The target is a Chloroflexota protein containing a signal transduction histidine kinase dimerisation/phosphoacceptor domain.

Target sequence: MPDRTREEWQQRFQEAPDEELIRLLVHDLRGPLTGLISATRLLSTEQTNAEQIRELGQILHRAAHNMELILEAVLEQDRSRRSHLPDDHA

Starting minibinder sequence: DSLLELALSLFKKLRELLEALIEVADDPSDTSSDRIYSEIVSKLESIVDEIVSVLGAIIAQYYEIRRRRRRRRRRRRRRRR

Predicted starting complex, target first:
Amino acid sequence: MPDRTREEWQQRFQEAPDEELIRLLVHDLRGPLTGLISATRLLSTEQTNAEQIRELGQILHRAAHNMELILEAVLEQDRSRRSHLPDDHA
Amino acid sequence: DSLLELALSLFKKLRELLEALIEVADDPSDTSSDRIYSEIVSKLESIVDEIVSVLGAIIAQYYEIRRRRRRRRRRRRRRRR
């Protein structure tokens, strides 16, 4: 059940070839984003008690954290690969 | 970039809203708590919509970069011939 760590996300995108970065970003964001949207929708449309609100809030917090780690890993690779190879056009 | 900074700012605001939501759930006092809960959920919906929009923009930016790299390689091969 454990989520990937920051280091595991970094390694995944570090190992990906340039043409795969966008595909992996989209693929890996899908799960956490779906969770974020679904849990928010439940909070806004359902009568929820305090225990349910706490559980949904924790789910949302976990999804947001995972998305942040994914985004950071992809953008870190984009910056690193661009600065490593000089390119006339940026 | 500015899109990255916006996305990170939105995630920080989202985390703060979620912490406030959990605090309301842990200590409901009366009908005022129901109104505060509704306001926090409304803000949460809004910030989730903003996050989706910004992530879409970031993804589109990456697709545009990839598309330009592919066109650049094809043009270089044709010019060499």

Each effect below rests on a computed model of the complex, so structures and outcomes alike are predictions, not measurements.

Q: Round 1 changes leucine 4 to phenylalanine and alanine 25 to glutamate in the binder's first helix. Leu4 rests on the target's Leu75, and Ala25 on its Ala50 and Ile53. Relative to the reference (the best design so far, here the start), do these swaps favour binding or disfavour it?

A: They are predicted to disfavour it, and are dropped. Phe4 spreads over the target's Leu71, Val74 and Leu75, while Glu25 keeps alanine's neighbours. A charge against that nonpolar patch may be costly, but either swap could be responsible.

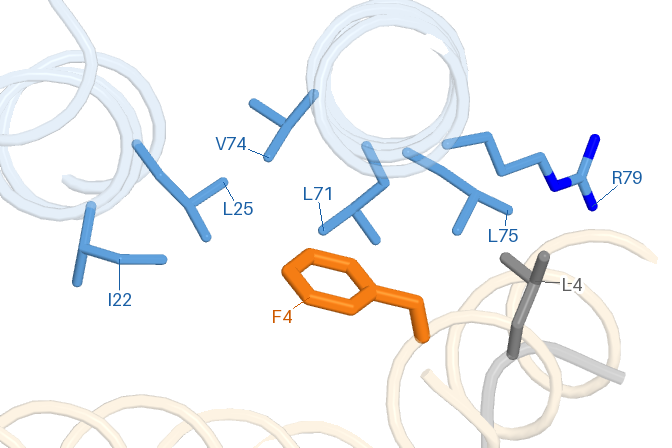
Leucine 4 to phenylalanine near the target's Leu71, Val74 and Leu75, with the old side chain gray, the new one orange and target residues blue. Only one of the repeated predictions is pictured each time, with dashes for its possible hydrogen bonds; the text goes by what most predictions agree on, which may be fewer bonds.

Q: Round 2 changes leucine 18 to phenylalanine and proline 28 to threonine. Leu18, in the first helix, lies against the target's Leu60 and His61; Pro28, in a loop, has no lasting contact. Is binding tightened or loosened?

A: Tightened, by the look of the model, so this becomes the reference. Phe18 keeps both partners and also reaches the target's Leu36 and Ala64. Thr28 stays off the target, so the larger ring filling nonpolar space is the likelier cause, though it is not tested alone.

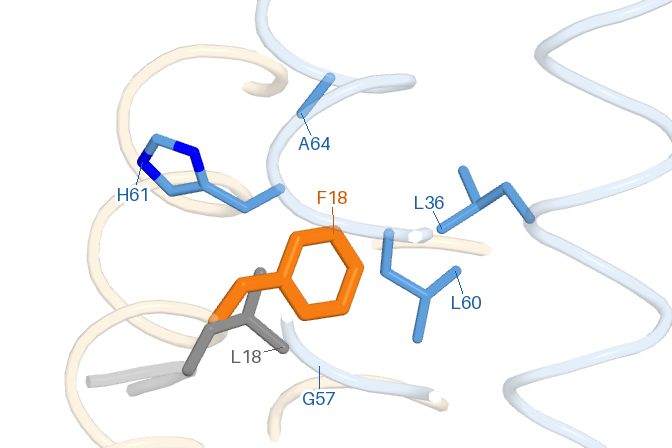
Leucine 18 to phenylalanine among the target's Leu36, Leu60, His61 and Ala64.

Q: Round 3 changes glutamate 5 to arginine, valine 41 to proline and valine 52 to isoleucine. Glu5 touches the target's Leu75 and forms a salt bridge with its Arg79. In the second helix, Val41 meets the target's Leu43 and Ser44, and Val52 grazes its Ile37. Does this give better affinity than the reference has?

A: No, poorer predicted affinity, and the reference stands. Arg5 puts a positive charge beside the target's Arg79, Pro41 loses Ser44, and Ile52 finds no stable partner. The binder's Tyr37 also loses its hydrogen bond to the backbone of the target's Leu43. Both charge repulsion and a helix distorted by proline are plausible causes.

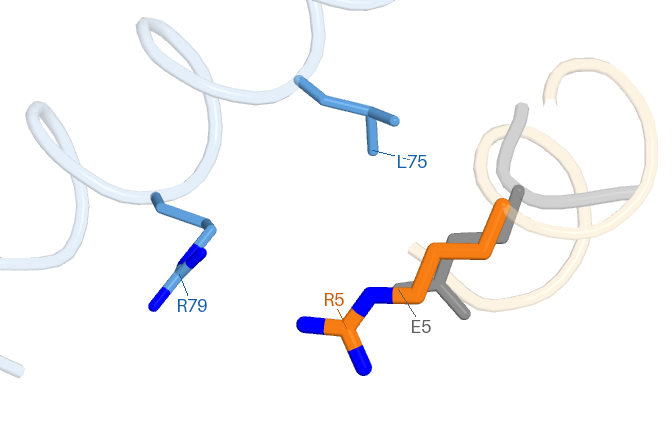
Glutamate 5 to arginine beside the target's Leu75 and Arg79.

Q: Round 4 changes glutamine 61 to leucine and isoleucine 65 to valine. Both sit in the binder's second helix, and neither touches the target consistently. Will the target be bound less tightly?

A: Yes, far less tightly in the prediction, and the swaps are discarded. The model cannot place this binder reliably, and the old contacts offer no explanation.

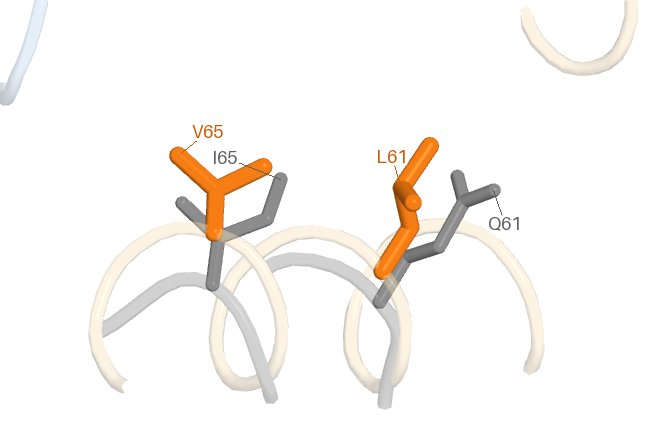
Glutamine 61 to leucine and isoleucine 65 to valine, with no target residue near enough to be drawn.

Q: Round 5 changes aspartate 1 to glutamate, phenylalanine 18 to glutamate and isoleucine 51 to serine. The terminal Asp1 pairs with the target's Arg82, Phe18 covers its Leu36, Leu60, His61 and Ala64, and Ile51, in the second helix, brushes its Leu33. Is binding favoured or disfavoured?

A: Strongly disfavoured, the model predicts, so nothing is kept. Glu18 meets only the target's Gly57 and His61, and Ser51 has no regular contact. Glu1 retains the salt bridge but nears the target's negative Asp78. Putting a charge where a ring covered leucines is probably the largest cost.

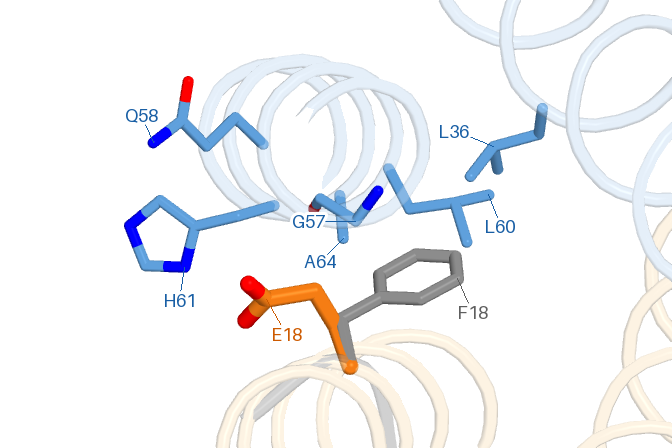
Phenylalanine 18 to glutamate near the target's Leu36, Gly57, Leu60 and His61.

Q: Round 6 changes leucine 8 to arginine and phenylalanine 11 to leucine, both in the first helix. Leu8 nestles among the target's Glu68, Leu71, Glu72 and Leu75, and Phe11 rests on its Met67 and Leu71. Does binding tighten or loosen?

A: It is predicted to loosen, leaving the reference unchanged. Leu11 settles against the target's Ala64, Met67 and Glu68, but Arg8 only skims Glu72 and Leu75. Despite the acidic neighbours, position 8 may need nonpolar packing more than a positive charge.

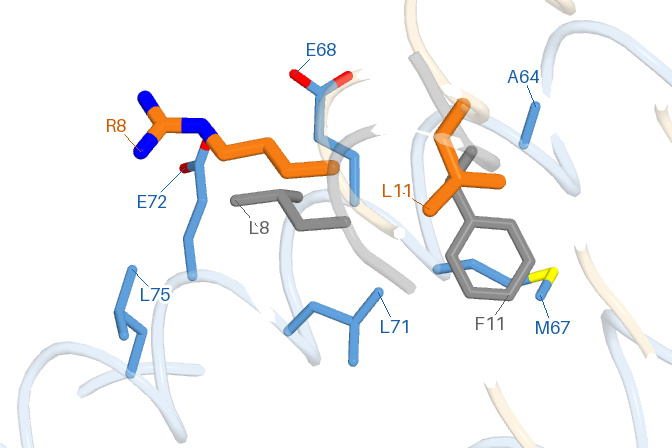
Phenylalanine 11 to leucine and leucine 8 to arginine along the target's Met67, Glu68, Leu71 and Glu72.

Q: Round 7 changes isoleucine 51 to leucine, valine 52 to leucine and leucine 55 to tyrosine, all in the second helix. Ile51 and Val52 hardly reach the target's Leu33 and Ile37 respectively, while Leu55 sits on its Leu29. Does affinity improve on the reference?

A: Yes, predicted affinity is better, and all three are carried forward. Leu51 now presses on the target's Leu33, and Leu52 on Ile37. Tyr55 lies against its Val26 and Leu33 and hydrogen-bonds to the Val26 backbone. Together they seem to fit this nonpolar stretch more closely, with the tyrosine hydroxyl adding a polar anchor.

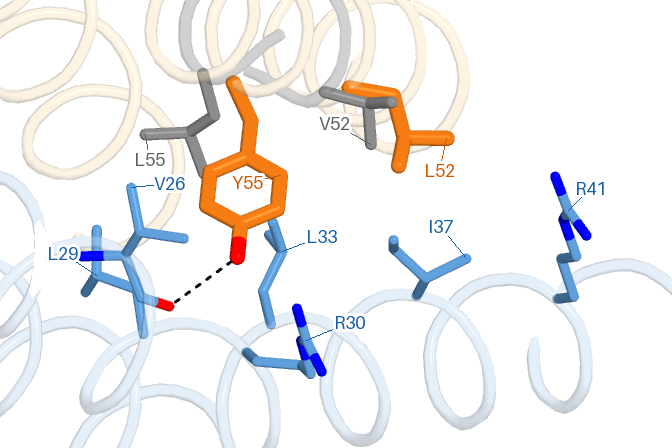
Leucine 55 to tyrosine and valine 52 to leucine facing the target's Val26, Leu29, Leu33 and Ile37.

Q: Round 8 changes glutamate 19 to arginine, tyrosine 62 to arginine and arginine 66 to phenylalanine. The binder's Glu19 packs against and hydrogen-bonds to the target's His61. Further along the chain, in the second helix, Tyr62 covers the target's Ile22 and Arg23, and Arg66 has no fixed partner. Will the target be held less tightly?

A: Yes, less tightly in the model, so the swaps are set aside. Arg19 keeps the hydrogen bond but not the packing. Arg62 still touches the target's Ile22 and forms a salt bridge with Asp78, and Phe66 meets the target's Asp18 and Glu19. These gains may not repay the packing lost at binder positions 19 and 62.

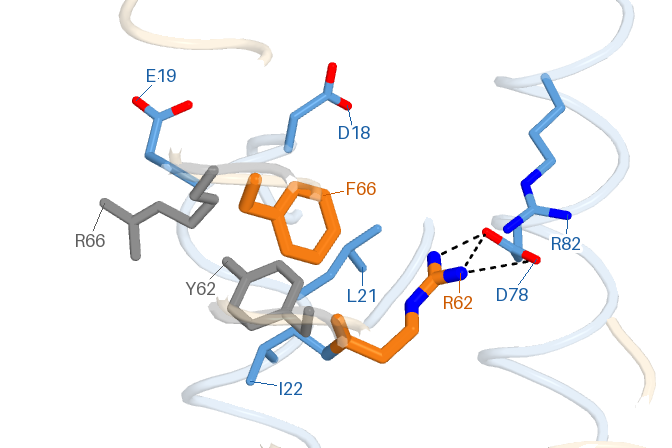
Tyrosine 62 to arginine and arginine 66 to phenylalanine near the target's Asp18, Glu19, Ile22 and Asp78, with the old binder overlaid on the new pose.

Q: Round 9 changes leucine 44 to isoleucine and leucine 51 to isoleucine in the second helix. Leu44 lightly touches the target's Thr40 and Leu43, and Leu51 leans on its Leu33. Does the pair favour binding or disfavour it?

A: It favours predicted binding and becomes the reference. Ile44 sits against the target's Thr40, perhaps because its branched shape fits there. Ile51 returns to grazing Leu33, which suggests that Leu51 was not essential to round 7's gain.

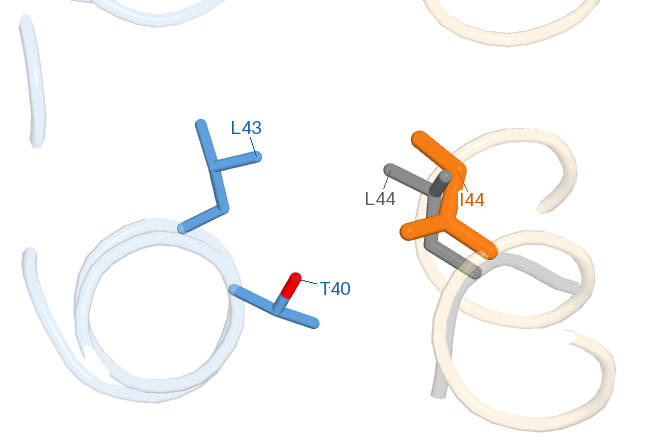
Leucine 44 to isoleucine beside the target's Thr40 and Leu43.

Q: Round 10 changes leucine 8 to isoleucine and glutamate 19 to proline in the first helix. Leu8 contacts the target's Glu68, Leu71, Glu72 and Leu75, and the binder's Glu19 hydrogen-bonds to the target's His61. Is binding tighter or looser?

A: Looser, going by the prediction, and neither swap survives. Ile8 retains only the target's Leu71, hinting that shape matters here as well as hydrophobicity. Pro19 loses the target's His61 and may kink the helix, so the blame cannot be divided.

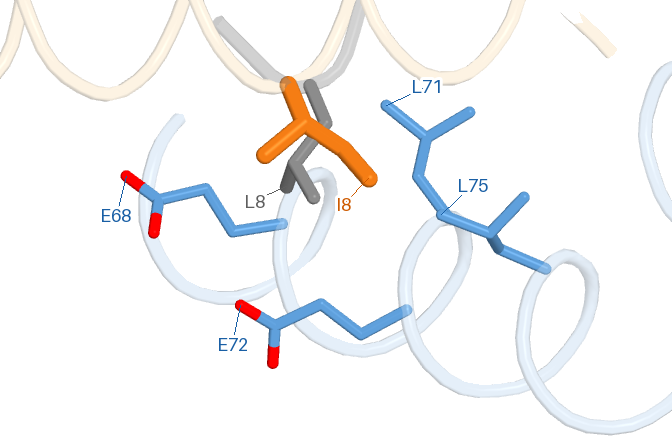
Leucine 8 to isoleucine among the target's Glu68, Leu71, Glu72 and Leu75.

Q: Round 11 changes glutamate 5 to leucine and tyrosine 37 to glycine. Glu5 touches the target's Leu75 and pairs with its Arg79. Tyr37, in the second helix, lies on the target's Ile53 and hydrogen-bonds to its Leu43 backbone. Does this beat the reference for affinity?

A: No, computed affinity is poorer, and the reference holds. Leu5 keeps the target's Leu75 but cannot make the salt bridge, while Gly37 loses both of tyrosine's contacts. Either loss could matter, and glycine may also weaken the helix.

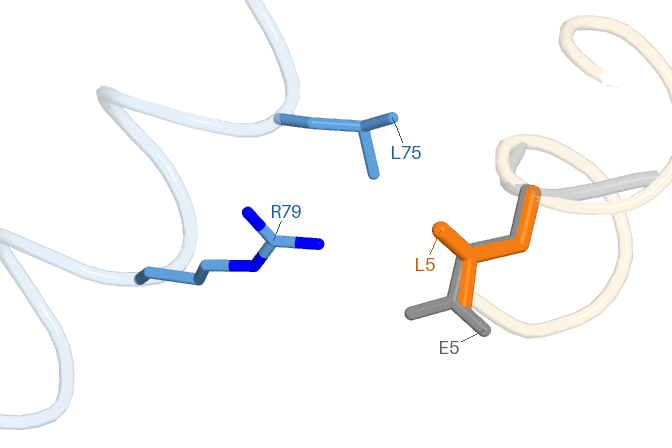
Glutamate 5 to leucine next to the target's Leu75 and Arg79.

Q: Round 12 changes aspartate 1 to asparagine, phenylalanine 11 to leucine and arginine 15 to aspartate. Asp1 skims the target's Leu75, Asp78 and Arg82, and Phe11 touches its Leu33, Met67 and Leu71. Arg15, in the first helix, lies along the target's His61 and His65 and forms a salt bridge with Glu68. Will the target be bound less tightly?

A: No, more tightly, the model predicts, and this is the new reference. Asn1 remains marginal, Leu11 fits against the target's Ala64, Met67 and Glu68, and the binder's Leu4 gains the target's Leu25 and Leu71. Asp15 gives up the salt bridge and sits near the like-charged Glu68, so the contacts do not fully explain the gain. The smaller Leu11 may seat the helix better, in which case Arg8 looks the likelier liability in round 6.

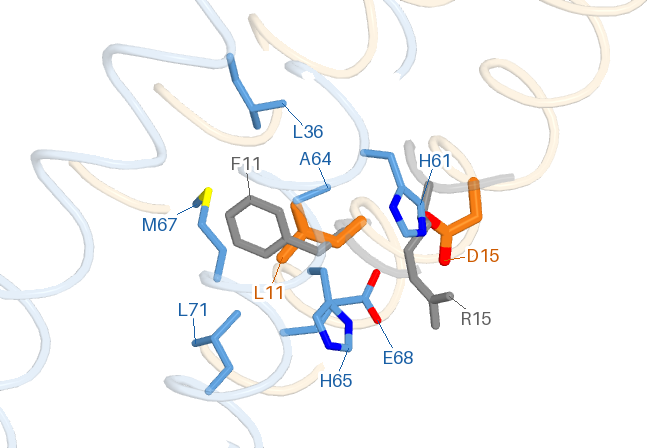
Phenylalanine 11 to leucine and arginine 15 to aspartate facing the target's His61, Ala64, Met67 and Glu68.

Q: Round 13 changes leucine 8 to arginine, serine 29 to alanine and isoleucine 65 to valine. Leu8 now rests on the target's Glu68, Leu71 and Glu72; Ser29, in a loop, and Ile65 make no sustained contact. Do the swaps favour binding or disfavour it?

A: They disfavour it greatly in the prediction and are dropped. Arg8 makes only glancing contacts, and the binder's Lys12 loses its salt bridge with the target's Glu72. Ala29 and Val65 stay off the target, so suspicion again falls on arginine.

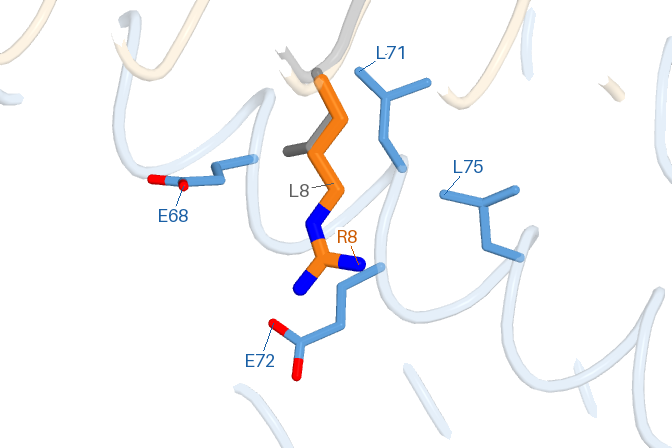
Leucine 8 to arginine near the target's Glu68, Leu71, Glu72 and Leu75.

Q: Round 14 changes glutamine 61 to leucine and isoleucine 65 to valine on the current reference, where neither residue has a regular target partner. Is binding tightened or loosened?

A: Seemingly neither: predicted binding is about the same, and the reference stays. Leu61 reaches the target's Ile22, while Val65 remains out of contact. The same pair fared very badly in round 4, so its effect appears to depend on the rest of the binder.

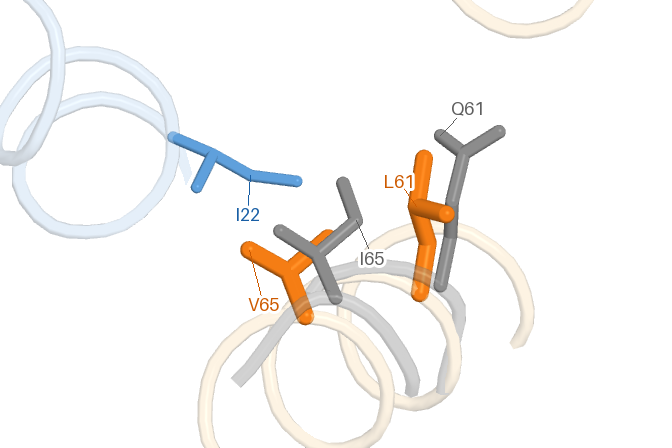
Glutamine 61 to leucine and isoleucine 65 to valine, with the target's Ile22.

Q: Round 15 changes leucine 8 to arginine and leucine 10 to alanine. Leu8 lies against the target's Glu68, Leu71 and Glu72, while Leu10, in the same helix, has no lasting contact. Is affinity better than the reference's?

A: No, predicted affinity is far poorer, and both swaps are discarded. Arg8 does form salt bridges with the target's Glu68 and Glu72, but it leaves Leu71, and the binder's Lys12 again loses Glu72. Charge pairing apparently cannot replace leucine's packing, though Ala10, still off the target, may also affect the binder's fold.

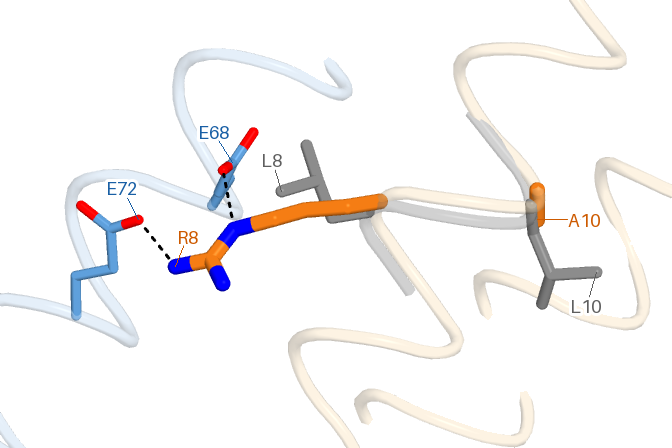
Leucine 8 to arginine and leucine 10 to alanine, with the target's Glu68 and Glu72 and the old binder overlaid on the new pose.

Q: Round 16 changes leucine 4 to valine and leucine 11 to aspartate. Leu4 fits among the target's Leu25, Leu71, Val74 and Leu75, and Leu11 against its Ala64, Met67 and Glu68. Will the target be gripped less tightly?

A: Yes, much less tightly in the model, so the reference remains. The binder shifts position, with Val4 keeping only the target's Leu71 and Leu75, and Asp11 only Ala64. The shorter valine probably underfills its site, while aspartate brings a charge to a largely nonpolar spot near the target's Glu68.

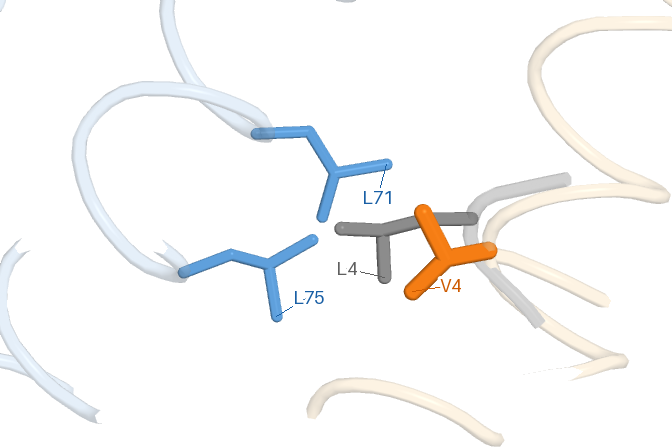
Leucine 4 to valine beside the target's Leu71 and Leu75, with the old binder overlaid on the new pose.

The best design overall comes from round 12, with a confidently modelled interface and far better predicted binding than the start. It carries Asn1, Leu11, Asp15, Phe18, Thr28, Ile44, Leu52 and Tyr55, with position 51 back at isoleucine.

Final sequence: NSLLELALSLLKKLDELFEALIEVADDTSDTSSDRIYSEIVSKIESIVDEILSVYGAIIAQYYEIRRRRRRRRRRRRRRRR

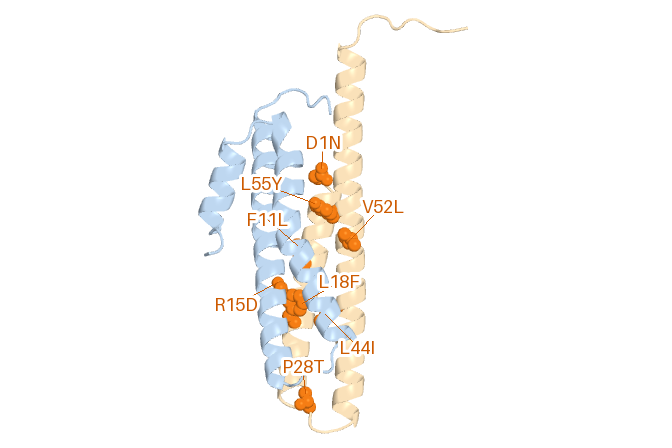
The final complex, with the target pale blue, the binder pale orange and side chains that differ from the start as orange spheres.

The predictions favour two binder helices presenting well-fitted nonpolar side chains to this target, although every swap was judged in company with others. On the first helix, they favour leucines at 4, 8 and 11, covering the target from Ala64 to Leu75, and phenylalanine at 18 against its Leu36, Leu60 and His61. On the second, they favour isoleucine at 44 near the target's Thr40, leucine at 52 on its Ile37, and tyrosines at 37, 55 and 62. The first two tyrosines combine packing with hydrogen bonds to the target's backbone at Leu43 and Val26, and the third covers its Ile22 and Arg23.

The binder's Lys12 and Asp26 keep modelled salt bridges with the target's Glu72 and Arg54, and Glu5 is worth retaining, but a salt bridge from position 15 appears dispensable. The predictions argue against arginine at 8, acidic residues at 11, 18 or 25, a smaller side chain at 4, and proline or glycine at helical contact positions.